User: An exposed phenylalanine sits on one strand of my target, the Ig-like C2-type domain of human OX-2 membrane glycoprotein. What does this surface want from a nanobody?

Target: QPIVSLHYKFSEDHLNITCSATARPAPMVFWKVPRSGIENSTVTLSHPNGTTSVTSILHIKDPKNQVGKEVICQVLHLGTVTDFKQTVNKG

Starting nanobody: QVQLQESGGGLVQAGGSLRLSCTYSGQTSSIYAIGWFRQAPGKERETVATINIRTGGTQYADAVKGRFTISRDNAKDTVYLEMNSLKPEDTAVYYCASLNYGYGDPGFPNWGQGTQVTVSS

Reply: Every structure and binding effect discussed here is predicted by computation, and none is measured. Numbering runs sequentially along each chain, without an antibody scheme, and residues belong to the nanobody unless I assign them to the target. Each round builds on the running best, initially your starting design, which has no reliable placement on the target.

User: What happens with alanine in place of Leu99 and serine in place of Pro106?

Reply: This CDR3 pair is predicted to be harmful. Neither version docks convincingly, so contacts cannot say why.

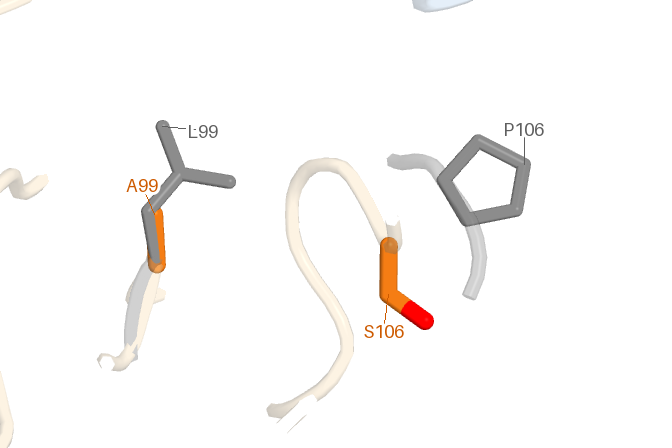
Ala99 and Ser106, with the old binder laid onto the new pose, in the close-up colours of gray for old side chains, orange for new and blue for target residues, none near enough here. Each close-up shows one of several predicted models, with close polar atoms joined by dashes; the text goes by what most predictions agree on, which may be fewer bonds.

User: And valine in place of Arg54, with tryptophan in place of Gly107?

Reply: These replacements, in CDR2 and CDR3, are also predicted to be harmful. Placement stays uncertain, and the starting design stands.

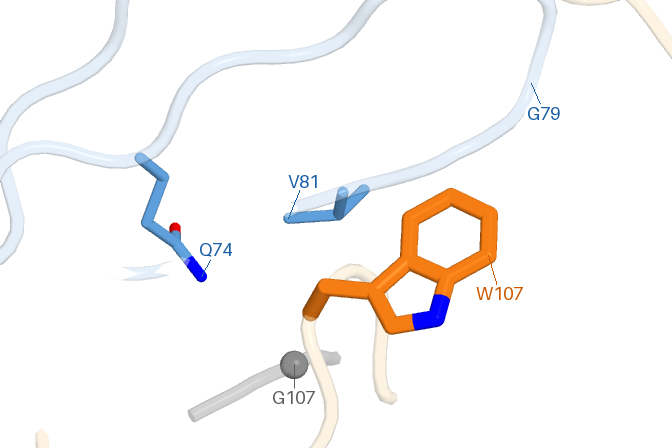
Tryptophan in place of Gly107, with target Gln74, Gly79 and Val81.

User: What about serine in place of Thr55 and aspartate in place of Asn100?

Reply: Together they are predicted to be helpful, giving a new running best. The nanobody now has a defined placement, yet neither Ser55 in CDR2 nor Asp100 in CDR3 consistently touches the target. The effect may be indirect, perhaps through loop shape.

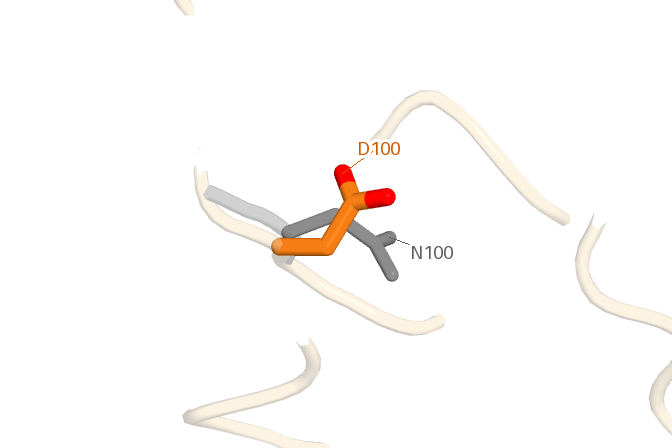
Aspartate in place of Asn100, with the old binder laid onto the new pose.

User: Leucine in place of Ala33 and valine in place of Gln59?

Reply: That is predicted to be very harmful. Ala33 in CDR1 rests against target Phe30, while Gln59 in CDR2 hydrogen-bonds to the backbone of target Ala26, Leu76 and Leu78. The variant has no dependable placement. Valine's side chain cannot make those bonds and leucine may crowd the ring, so either could be responsible.

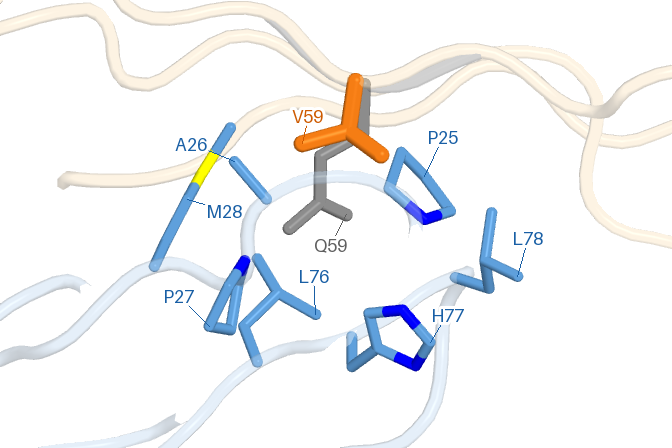
Valine in place of Gln59, laid onto the earlier pose near target Ala26, Met28, Leu76 and Leu78.

User: Asparagine in place of Leu99 and threonine in place of Pro106?

Reply: A strongly harmful effect is predicted. Both original residues lie against target Val81, and Leu99 also meets target Phe30. Docking becomes uncertain, plausibly because polar side chains suit this greasy patch poorly.

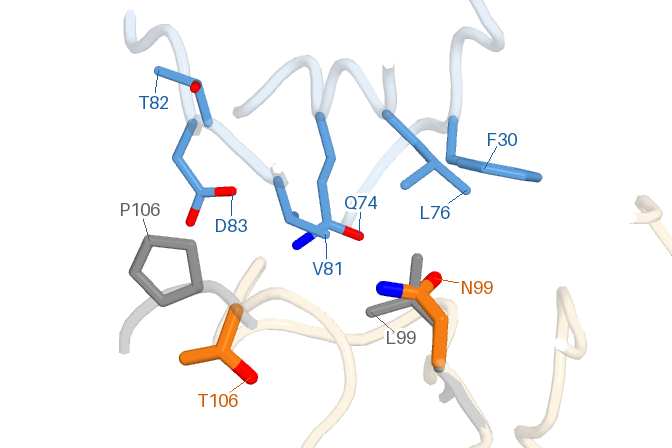
Asn99 and Thr106, laid onto the earlier pose near target Phe30, Leu76 and Val81.

User: Suppose we put phenylalanine in place of Tyr32, tyrosine in place of Gly57, tryptophan in place of Tyr101 and lysine in place of Gly107?

Reply: The set is predicted to be very harmful. Beforehand, Tyr32 contacts target Phe30, Tyr101 lies along target Lys32, Val33 and Pro34, and the glycines graze target Met28 and Val81. Afterwards no clear placement remains. Added bulk may matter, but no single replacement can be blamed.

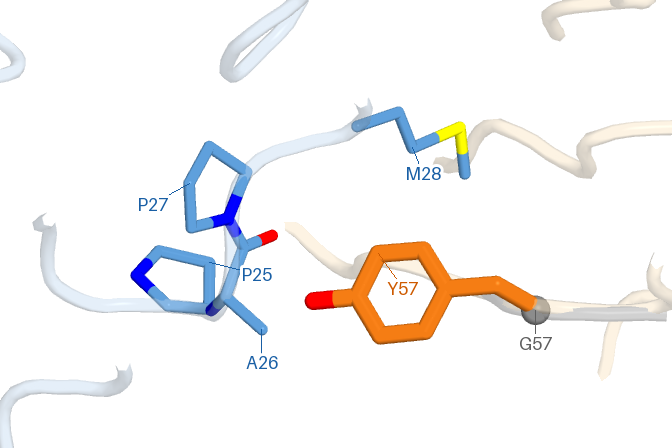
Tyrosine in place of Gly57, laid onto the earlier pose near target Pro25 through Met28.

User: Valine in place of Asn52 and leucine in place of Tyr101?

Reply: Again the prediction is very harmful. Asn52 in CDR2 sits against target Met28 and Phe30, and Tyr101 in CDR3 covers target Lys32 through Pro34. The variant docks unreliably, possibly for want of tyrosine's broad ring.

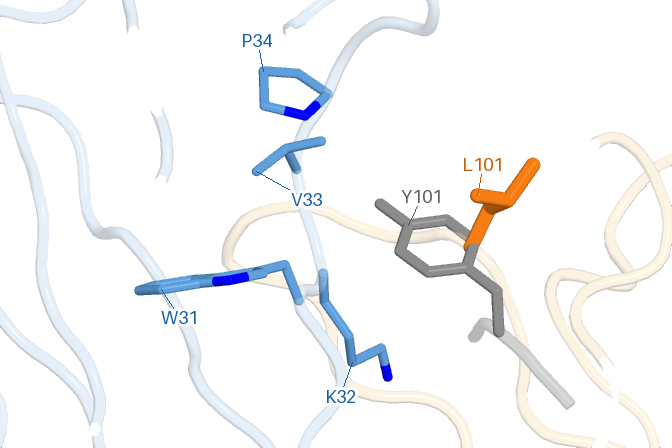
Leucine in place of Tyr101, with target Trp31 through Pro34.

User: How about asparagine in place of Tyr101 and tyrosine in place of Phe108?

Reply: They are predicted to be harmful. Phe108 in CDR3 nestles against target Leu76, Gly79 and Val81, where a hydroxyl may be unwelcome, and asparagine removes the ring at 101. The new contacts cannot be established.

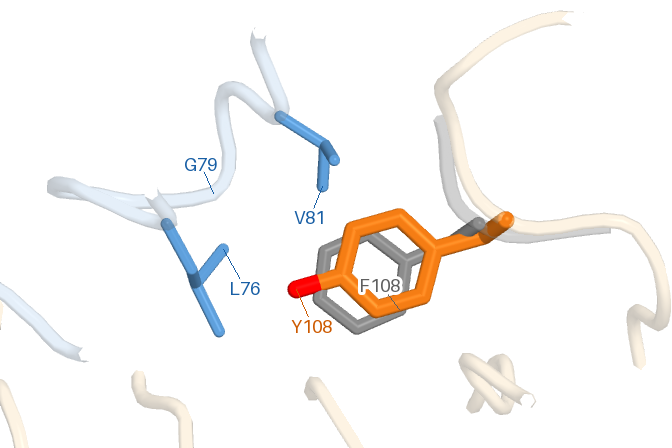
Tyrosine in place of Phe108, with target Leu76, Gly79 and Val81.

User: Alanine in place of Gly104 and leucine in place of Phe108?

Reply: This round is predicted to be severely harmful. Gly104 uses its backbone to hydrogen-bond to target Lys32, and Phe108 covers the nonpolar patch. The variant has no settled placement, which could reflect an altered loop or poorer coverage by leucine.

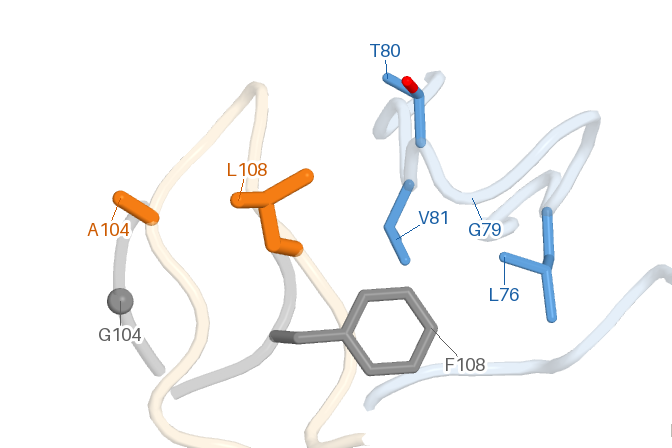
Leu108 and Ala104, with target Leu76, Gly79, Thr80 and Val81.

User: What of isoleucine in place of Leu99, phenylalanine in place of Tyr101, glutamine in place of Gly102 and arginine in place of Gly107?

Reply: Collectively they are predicted to be very harmful. They alter CDR3 where it meets target Phe30, Val81 and Lys32, the last bonded to Gly102's backbone. Placement becomes unclear, and losing flexible glycines is one possible cause.

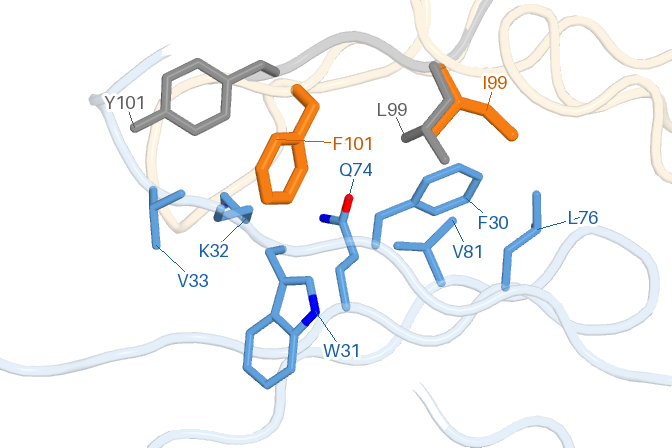
Phe101 and Ile99, laid onto the earlier pose near target Phe30, Lys32 and Val81.

User: Aspartate in place of Tyr101 and alanine in place of Gly107?

Reply: The pair is predicted to be very harmful, so the running best still dates from round three. Aspartate might seem a partner for target Lys32, but it gives up the ring lying there, while alanine adds bulk near target Val81. No trustworthy docking emerges.

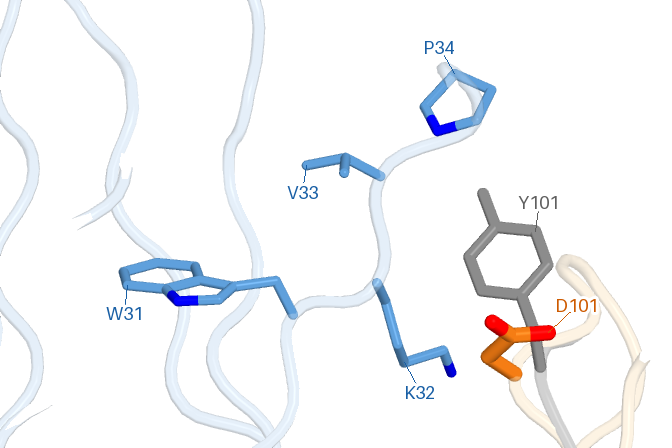
Aspartate in place of Tyr101, laid onto the earlier pose near target Trp31 through Pro34.

User: Serine in place of Asn52 and alanine in place of Gly57?

Reply: This CDR2 pair is predicted to be helpful and carries forward. Ser52 keeps asparagine's contact with target Phe30 but not with target Met28, which Ala57 brushes just as glycine does. A smaller residue may fit better beside the ring, though the two effects are not separated.

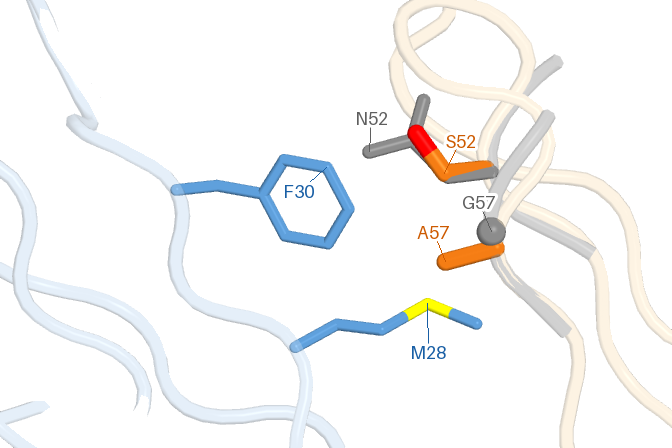
Ser52 and Ala57, with target Met28 and Phe30.

User: And serine in place of both Tyr103 and Pro109?

Reply: That is predicted to be harmless, with no clear gain, so neither is kept. In CDR3, position 103 grazes target Lys32 either way, and 109 has no lasting contact. Tyr32 gains a hydrogen bond to the backbone of target Val33 without evident benefit.

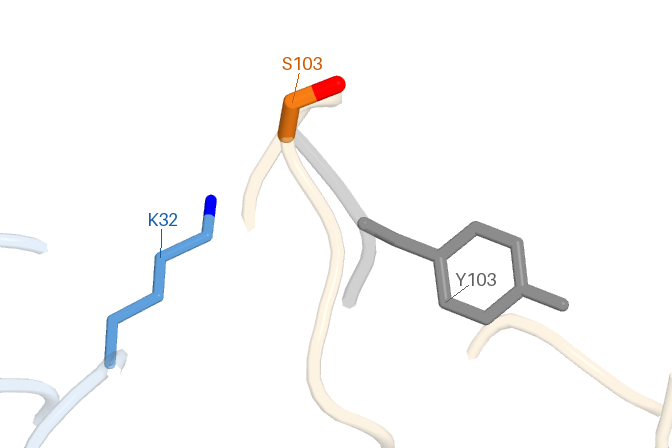
Serine in place of Tyr103, with target Lys32.

User: What if serine in place of Tyr103 comes with lysine in place of Gly104?

Reply: The combination is predicted to be helpful and becomes the running best. The backbone hydrogen bond to target Lys32 shifts from position 104 to Ser103, leaving Lys104 in glancing contact. Tyr32 trades a bond to target Trp31's backbone for one to target Gln74. Meanwhile Pro106 loses target Val81, and Arg54 approaches the like charge of target Arg35. The previous round points toward Lys104 or the pairing, but these mixed contacts give no simple reason.

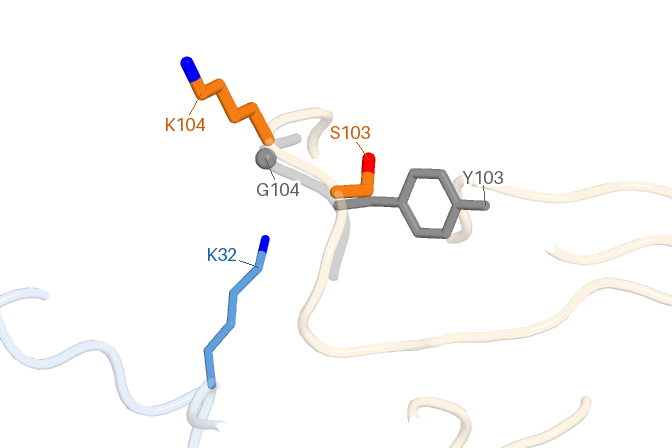
Ser103 and Lys104, with target Lys32.

User: Phenylalanine in place of Ser29 and leucine in place of Tyr32?

Reply: These CDR1 replacements are predicted to be harmful. Position 29 loses its light touch on target Arg35. Leu32 still meets target Phe30 but cannot hydrogen-bond to target Gln74. Either loss might contribute.

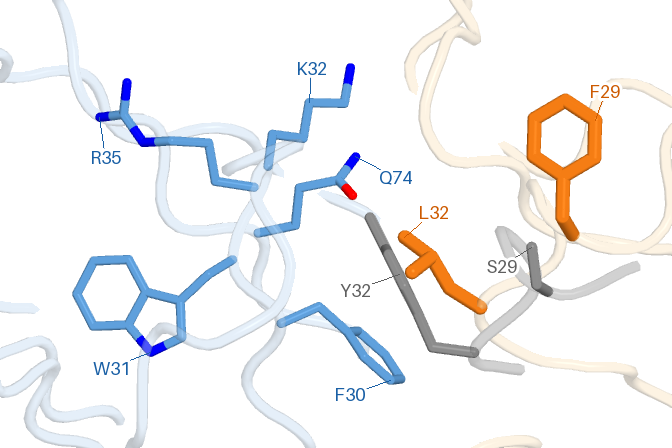
Leu32 and Phe29, with target Phe30, Arg35 and Gln74.

User: Glutamate in place of Arg54 and methionine in place of Leu99?

Reply: They are predicted to be harmless but no improvement, and the running best stays. Glu54 removes the like-charge pairing and just grazes target Arg35, which gains a bond to Ile31's backbone. Met99 keeps target Phe30 and Val81 and adds target Gln74 and Leu76. More contacts need not mean better predicted binding.

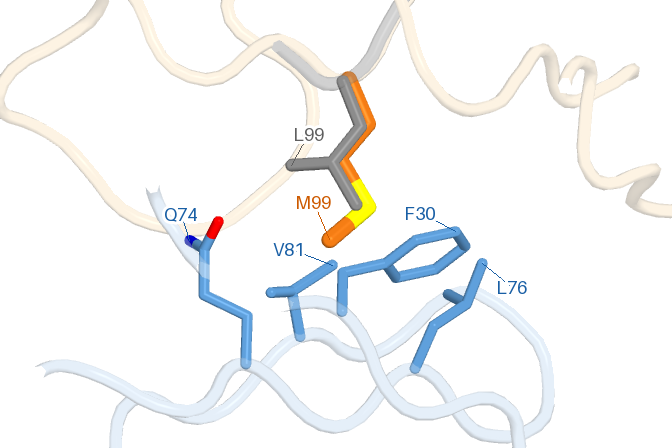
Methionine in place of Leu99, with target Phe30, Gln74, Leu76 and Val81.

User: How about leucine in place of Tyr32, tyrosine in place of Gly102, glutamate in place of Asp105 and serine in place of Gly107?

Reply: The group is predicted to be helpful, and all four are kept. Leu32 again holds target Phe30 without the bond to target Gln74, so that bond appears dispensable here. Tyr102 and Glu105 make no stable contact, and Ser107 only skims target Val81. Elsewhere, Tyr101 bonds through its backbone to target Lys32 and swaps packing against target Val33 for a bond to that residue's backbone. Pro106 regains target Val81, Arg54 leaves target Arg35, and Ala33 loses target Phe30. CDR3 may be settling differently, though no one replacement earns the credit.

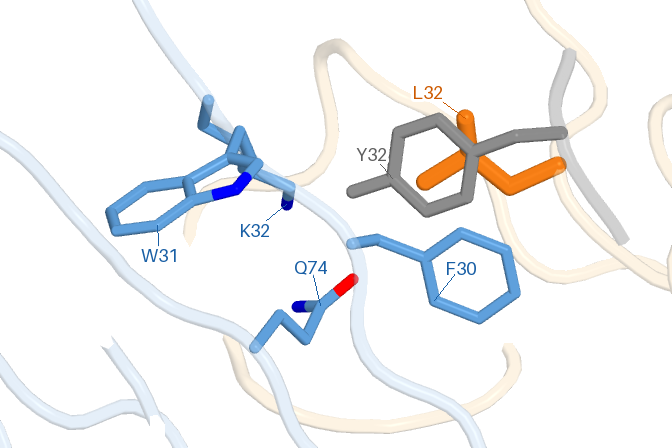
Leucine in place of Tyr32, with target Phe30, Trp31, Lys32 and Gln74.

User: Lysine in place of Ser52 and threonine in place of Ala57?

Reply: A very harmful result is predicted. Lys52 contacts target Met28 and Phe30, as serine now does, and adds a bond to target Val29's backbone. Thr57 still only brushes target Met28, while Gln59 shifts its packing from there to target Leu78. Crowding, or a charge against nonpolar surface, may outweigh the new bond.

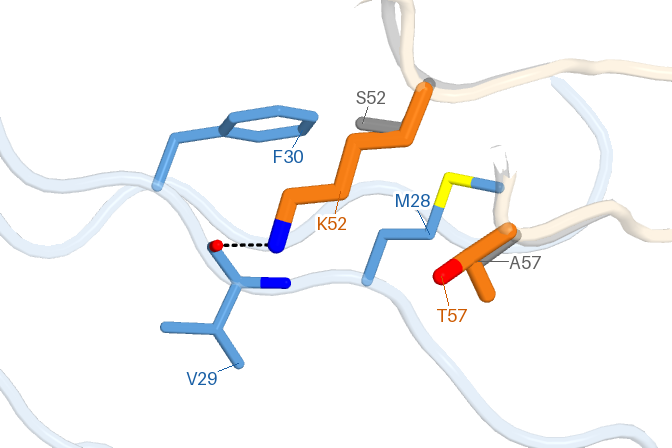
Lys52 and Thr57, with target Met28, Val29 and Phe30.

User: Lysine in place of Arg54 and serine in place of Pro109?

Reply: This pair is predicted to be helpful and is carried forward. Neither position steadily touches the target before or after, so contacts leave the gain unexplained.

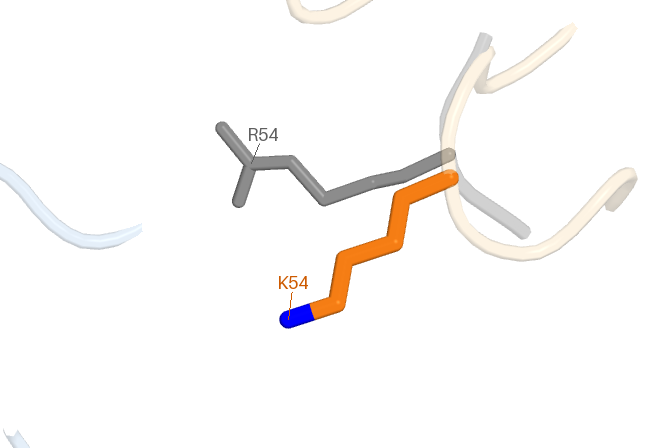
Lysine in place of Arg54, with no target residue near enough to draw.

User: Which design comes out best overall?

Reply: That latest one, which is predicted to be far better than the start: QVQLQESGGGLVQAGGSLRLSCTYSGQTSSILAIGWFRQAPGKERETVATISIKSGATQYADAVKGRFTISRDNAKDTVYLEMNSLKPEDTAVYYCASLDYYSKEPSFSNWGQGTQVTVSS

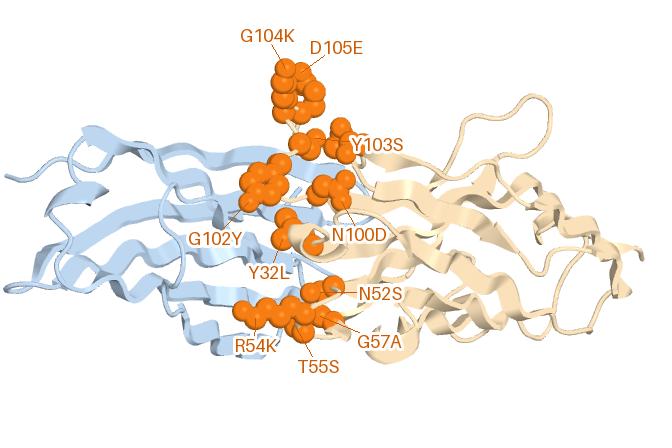
The final complex, with the target pale blue, the nanobody pale orange and side chains that differ from the start as orange spheres.

User: So what does this target want?

Reply: The predictions favor nonpolar cover for target Phe30, Leu76 and Val81, supplied by Leu32, Leu99, Pro106 and Phe108, with a small Ser52 beside the target's ring. They also favor hydrogen-bonding side chains facing exposed backbone: Gln59 to target Ala26, Leu76 and Leu78, framework Thr47 to target Leu78, and Tyr101 to target Val33. Tyr101 also lies against target Lys32, which bonds to the nanobody backbone at 101 and 103.

They disfavor designs that replace Gln59, Tyr101 or Phe108, make positions 99 and 106 polar, or put lysine at 52. Because every replacement comes with others, these warnings apply most firmly to the combinations described.